# A Helical Minibinder Against Ribosomal Protein L17

A methionine projected from a loop at one end of the binding site, beside strands bearing both aliphatic and charged side chains. The site belonged to the 50S ribosomal protein L17 of Mycoplasmatota, and its partner was a 93-residue minibinder. All structures and binding effects described here were inferred by computation, and none was observed.

Target sequence: MSYVNKKGKTTSTRLMIIRQQLSDCLSYNEITTTLTKAKETQKHLEKLITSAKDNTIVNKRRAKAQLLNTQVGTADQLVAHLFSKVAPVFKDRHGGYTRVIKLGARMGDATEMAILQFVDKVPKFAVKKAKKVEKTSTPKVEVKSTKPAASTEQSVK

Starting binder: NRELRRMIRQLKRMLEYAKALEDPDQDVIRQLKIVIFHLQQLDAAGGGHGHRRYRRMIARKIRRLIRLMQRGPYPEYRRQIRQLRRMIRYLEQ

Modelled complex:
Amino acid sequence: MSYVNKKGKTTSTRLMIIRQQLSDCLSYNEITTTLTKAKETQKHLEKLITSAKDNTIVNKRRAKAQLLNTQVGTADQLVAHLFSKVAPVFKDRHGGYTRVIKLGARMGDATEMAILQFVDKVPKFAVKKAKKVEKTSTPKVEVKSTKPAASTEQSVK
Amino acid sequence: NRELRRMIRQLKRMLEYAKALEDPDQDVIRQLKIVIFHLQQLDAAGGGHGHRRYRRMIARKIRRLIRLMQRGPYPEYRRQIRQLRRMIRYLEQ
Repeated sequence: MSYVNKKGKTTSTRLMIIRQQLSDCLSYNEITTTLTKAKETQKHLEKLITSAKDNTIVNKRRAKAQLLNTQVGTADQLVAHLFSKVAPVFKDRHGGYTRVIKLGARMGDATEMAILQFVDKVPKFAVKKAKKVEKTSTPKVEVKSTKPAASTEQSVK
Repeated sequence: NRELRRMIRQLKRMLEYAKALEDPDQDVIRQLKIVIFHLQQLDAAGGGHGHRRYRRMIARKIRRLIRLMQRGPYPEYRRQIRQLRRMIRYLEQ
């Protein structure tokens, strides 16, 4: 099946799959995938966490270049989560931030499956909630109703 | 399959409960995830009378989960163990 397995296309497809899985790990704190993909994504995820310990513009750009939007967040939100919530959990570790748990063969093609997860408890990714339950009534109302707040905020500076 | 989906929901609730304990048992959590994964595979395949060997494999994994729950000082798994034994009986029919 040479048309399915072109080198250039296969390489680009692998990178996209890795980026998608990295983003999903940050969104959901774990992913289920094939054992091969879990191990490959693990390498990229651990490098990403290591670089995120040093909060620089360069490292943020590198992280954003590797991440995609997910069903629950944008790449920008995932970068913020990575640097503010994920990397601090592993501040004192030097590698080994994740583990791969073998699940066994899936039904159908019997491909070996695995879970890629963090070794420590990482805060769940969450989009910041406004003070309302729905989030559709935006903080714009809050900003308007507190118009003199600009002076209060500025006085602190 | 309504029964399989009900069992998966119960296991997901057990997983959240196990994660919320003050000192979570990572072996229990890991085994819960393994059982959920295989039940989801069975549900996706139709979950019928076929797959008898696969259903028995899942039952063995549930028995391991019960043993992990019983070895710790957590009597709070008593209700969950009762539910898990019911799941084994369903799978081994």

The binder's second helix lay across the target's I101, L103 and I115 and reached that methionine, M107. Each variant was made from the current lead, initially the starting binder, and compared with it.

## The contacts with L103 and M107

With I34->E/H51->L, the binder was predicted to rank far below the current lead. Its I34 had rested on the target's L103, and its loop residue H51 on M107. The variant could not be placed reliably on the target, and neither substitution could be blamed separately.

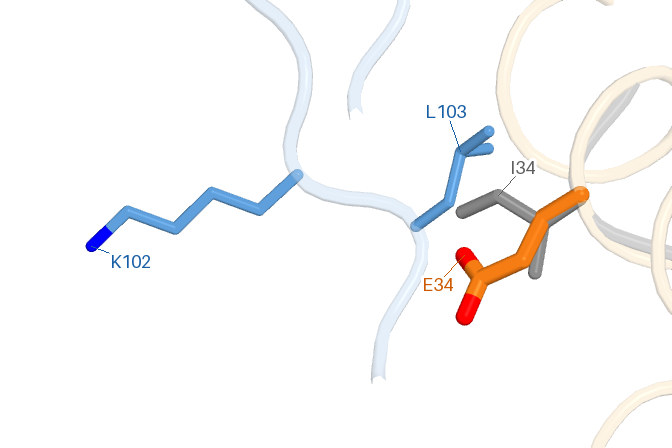
I34->E near the target's K102 and L103, with the variant overlaid on the earlier pose; the old side chain is gray, the new one orange and the target's residues blue. Only one of the repeated predictions is pictured each time, with dashes for its possible hydrogen bonds; the text follows the consensus of the predictions, so the two can differ.

Next came E16->S/Q41->R, which greatly diminished predicted binding. Binder E16, in the first helix, had only grazed the target's K124, whereas Q41, in the second, had lain against R106 and M107 and hydrogen-bonded to the M107 backbone. No dependable binding mode emerged. An arginine beside the target's R106 may have been repelled, though the pairing left this unproven.

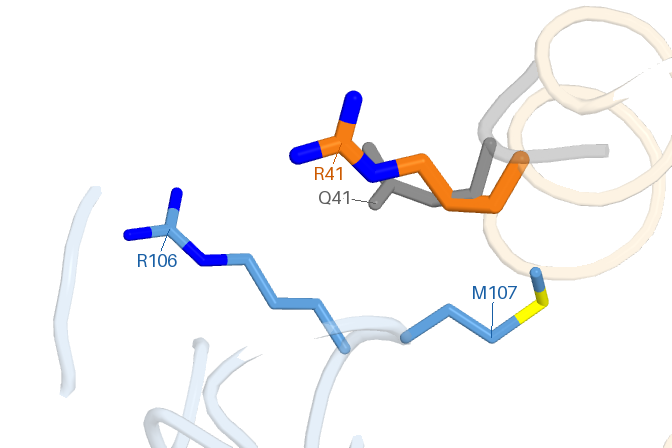
Q41->R beside the target's R106 and M107.

For the H38->R variant, computed affinity fell. Histidine, in the binder's second helix, had hydrogen-bonded to the backbone of the target's L103. Arginine kept that bond, added another to the A105 backbone and touched G104. The added contacts did not explain the loss, although fixing a long, flexible side chain in place can carry a cost.

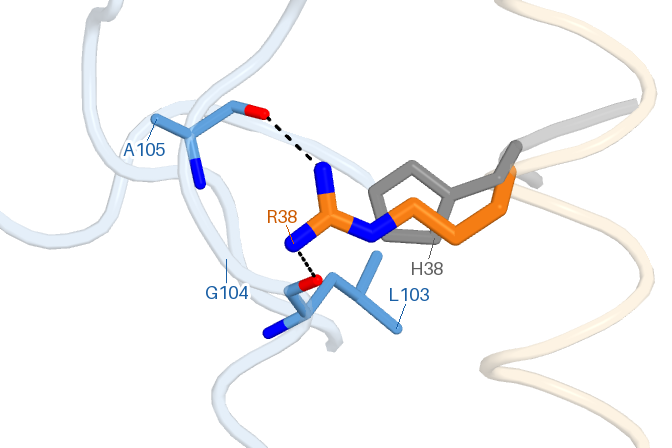
H38->R with the target's L103, G104 and A105.

Carrying I34->E alone, the modelled complex appeared less stable than the current lead's. Glutamate still met the target's L103, but the binder shifted, perhaps because a carboxylate was costly to shield from water against a leucine. The milder loss suggested that H51->L had contributed to the earlier double substitution's result.

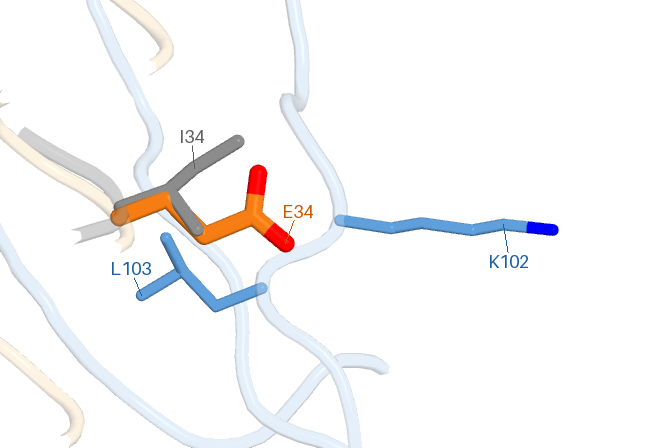
I34->E beside the target's K102 and L103.

The predicted affinity conferred by H38->L trailed far behind that of the current lead. Leucine's side chain could not replace histidine's hydrogen bond to the target's L103 backbone, and no credible docked arrangement was found. This stretch of backbone seemed to need a polar partner.

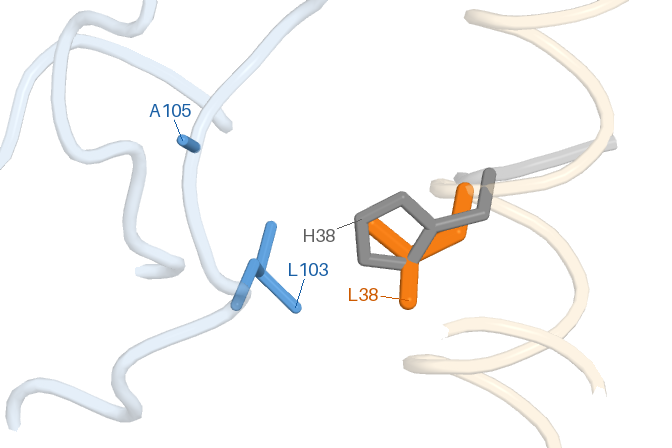
H38->L near the target's L103 and A105.

When L42->F was made, the binder was expected to bind about equally well. Both side chains at this second-helix position merely brushed the target's M107, so the larger ring apparently found little more surface to cover.

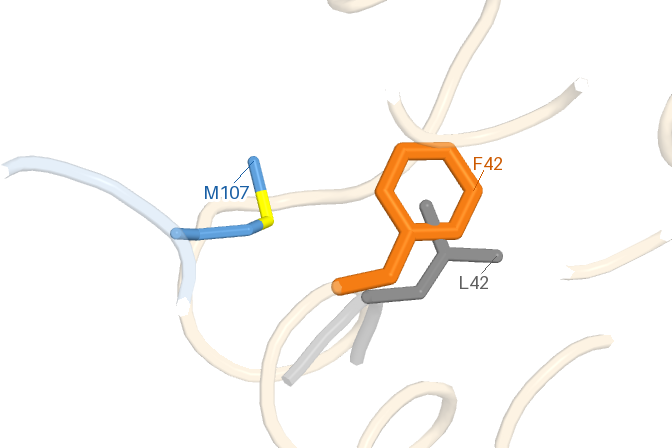
L42->F near the target's M107.

With H38->Q, the binder was predicted to rank below the current lead. Glutamine preserved the hydrogen bond to the target's L103 backbone, but the binder settled differently. Since arginine had also kept the bond and lost ground, histidine's compact, rigid ring probably mattered along with its polarity.

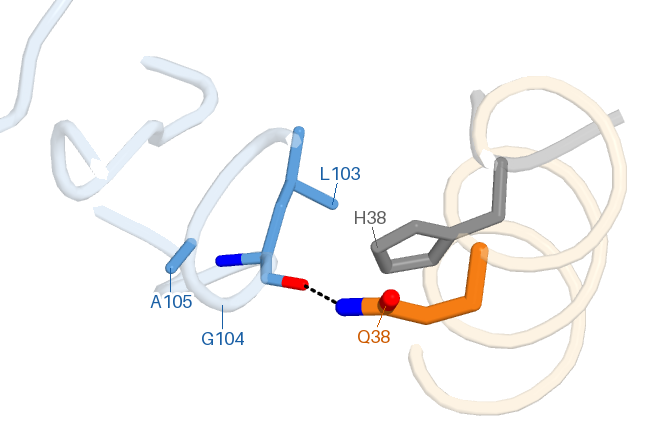
H38->Q with the target's L103, G104 and A105.

Predicted binding was essentially unaffected by I34->R. Arginine maintained the contact with the target's L103 and added a hydrogen bond to the K102 backbone. Unlike glutamate, it may have been long enough to lay its aliphatic stem on the leucine while holding its charge clear. The starting binder remained the current lead.

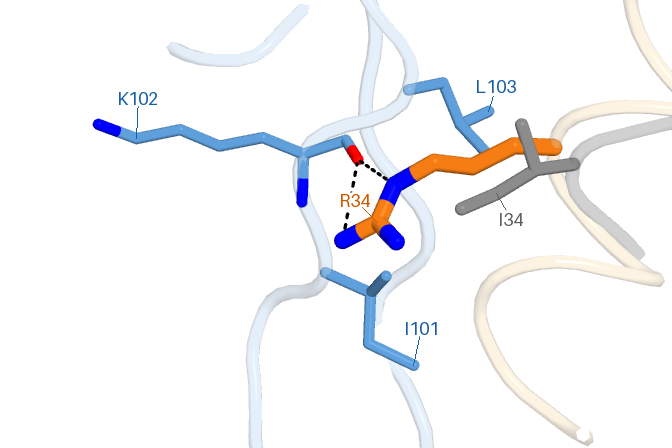
I34->R with the target's I101, K102 and L103.

## The face around I101 and I115

For the K33->S variant, computed affinity rose. Lysine, in the binder's second helix, had formed a salt bridge with the target's E30 and leaned on I115, while serine only skimmed L103 and I115. These sparser contacts did not account for the gain, though the salt bridge may never have repaid the cost of confining a charged lysine beside nonpolar residues. This variant became the current lead.

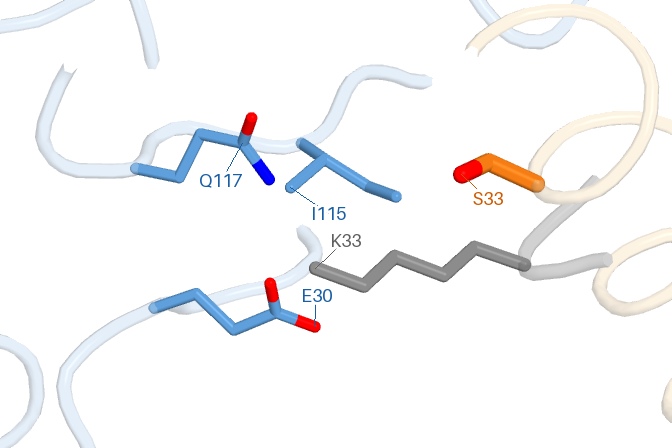
K33->S near the target's E30, I115 and Q117.

Carrying K19->F, the modelled complex appeared about as stable as the current lead's. The first-helix lysine had scarcely reached the target's K121, whereas phenylalanine lay against Q117, D120 and K121. The binder moved, so that its S33 hydrogen-bonded to the target's Q117 and its I34 met I101, but its Q41 lost the bond to the M107 backbone. Gains and losses seemed to cancel, and the substitution was not retained.

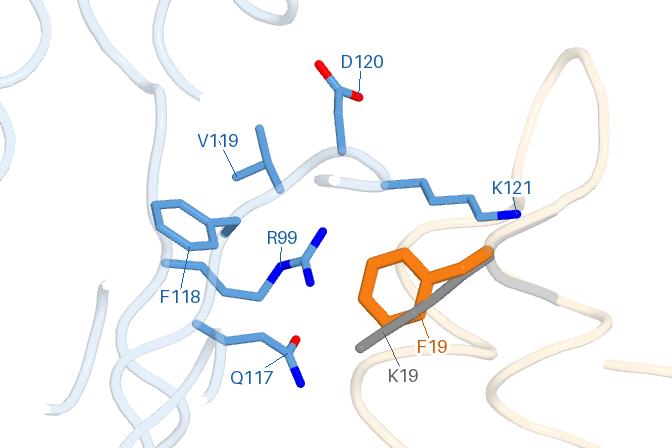
K19->F with the target's R99 and Q117 through K121, the old binder overlaid on the new pose.

The predicted affinity conferred by I34->F fell short of the current lead's. Phenylalanine rested on the target's L103 as isoleucine had, so the contacts offered no explanation. Given that flexible arginine had been tolerated, a broad, rigid ring may have fitted poorly.

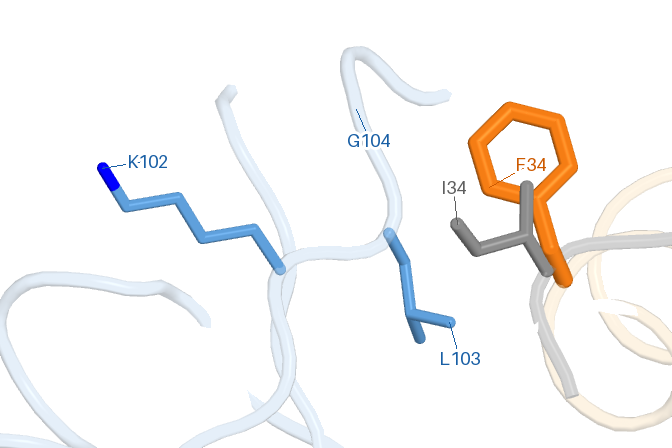
I34->F with the target's K102, L103 and G104.

Once R30->E was made, the binder was expected to bind better. Both side chains at this second-helix position lay against the target's I101, and binder Q26 now reached the target's R99. In the starting complex, binder R30 had sat close to R99, so reversing its charge plausibly relieved repulsion. The variant became the current lead.

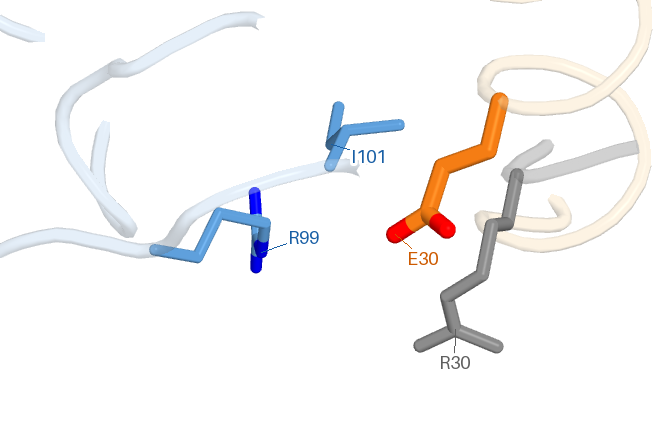
R30->E near the target's R99 and I101.

With S33->Y/Q41->E, the binder was predicted to rank above the current lead. Where serine had made only glancing contact, tyrosine covered the target's I101 and I115 and hydrogen-bonded to the target's E30 and Q117. Its ring and hydroxyl seemed suited to a nonpolar patch with a polar rim. Binder E41 kept glutamine's contact and backbone hydrogen bond with M107 and also lay against the target's R106, whose charge it complemented. Neither substitution was tested alone, so they shared the credit and were carried forward together.

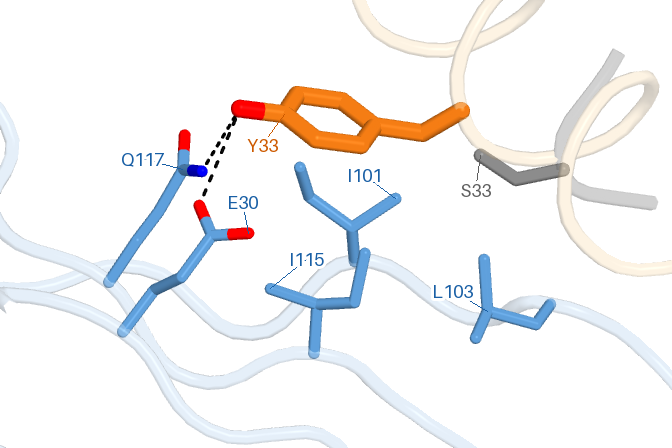
S33->Y with the target's E30, I101, L103, I115 and Q117.

## The surface around L103 and M113

The binder substitutions E30->I/F37->Y diminished predicted binding. Isoleucine kept the contact with the target's I101 but gave up the negative charge near R99. Binder F37, midway along the second helix, had nestled against L103, R106 and M113, whereas tyrosine met T32, L103 and M113. Binder Q26 also parted from R99, and E41 lost both its contact and its hydrogen bond with M107. The missing charge, the added hydroxyl or both could have been responsible.

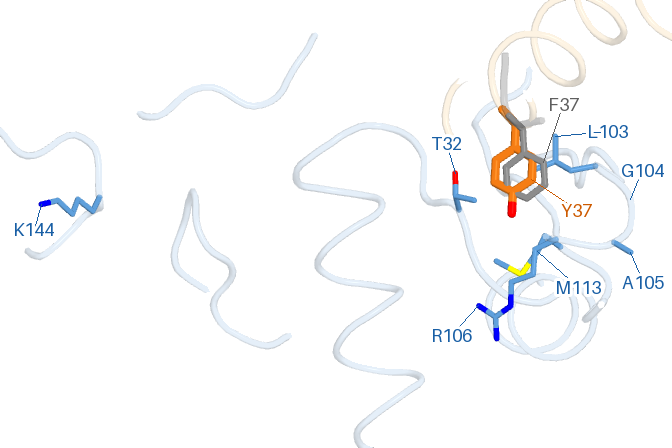
F37->Y with target residues including T32, L103, R106 and M113.

For the F37->D variant, computed affinity fell steeply, and the binder found no convincing position on the target. A short, charged aspartate presumably could not replace the ring that had covered the target's L103 and M113, even with R106 nearby.

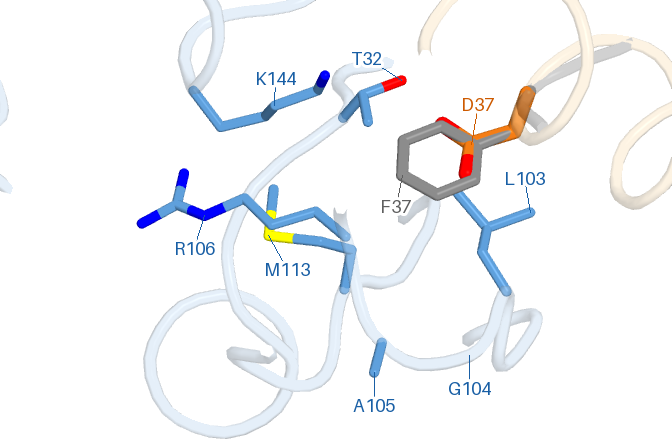
F37->D near target residues including L103, R106 and M113, with the variant overlaid on the earlier pose.

## The interface as a whole

The best design overall combined R30->E/K33->Y/Q41->E, position 33 having passed through serine. It was predicted to bind far better than the starting binder, with a confidently modelled interface.

Final binder: NRELRRMIRQLKRMLEYAKALEDPDQDVIEQLYIVIFHLQELDAAGGGHGHRRYRRMIARKIRRLIRLMQRGPYPEYRRQIRQLRRMIRYLEQ

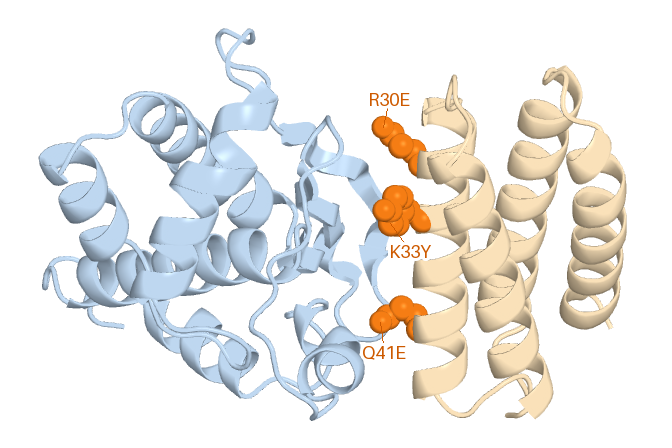
The final complex, with the target pale blue, the binder pale orange and the side chains that differ from the start as orange spheres.

The predictions favored an interface carried by the binder's second helix. At its center, they preferred F37 over the target's L103 and M113, a slender side chain with aliphatic character at 34 (isoleucine or arginine), and histidine at 38 to bond with the L103 backbone. On one side, they favored glutamate at binder position 30, near the target's R99. Tyrosine at 33, spanning I101 and I115, was favored jointly with glutamate at 41, beside R106 and M107. Binder A45, H51 and Y54 completed the contact with M107, while aromatic rings at 19 and 42 brought no predicted gain.

The predictions argued against lysine at 33, arginine at 30, glutamate or phenylalanine at 34, aspartate at 37 and every tested replacement of H38. Arginine at 41, leucine at 51, isoleucine at 30 and tyrosine at 37 were suspect only from paired substitutions. Added contacts alone were a poor guide to predicted affinity, which seemed to depend more on matching each side chain's shape and charge to its surroundings.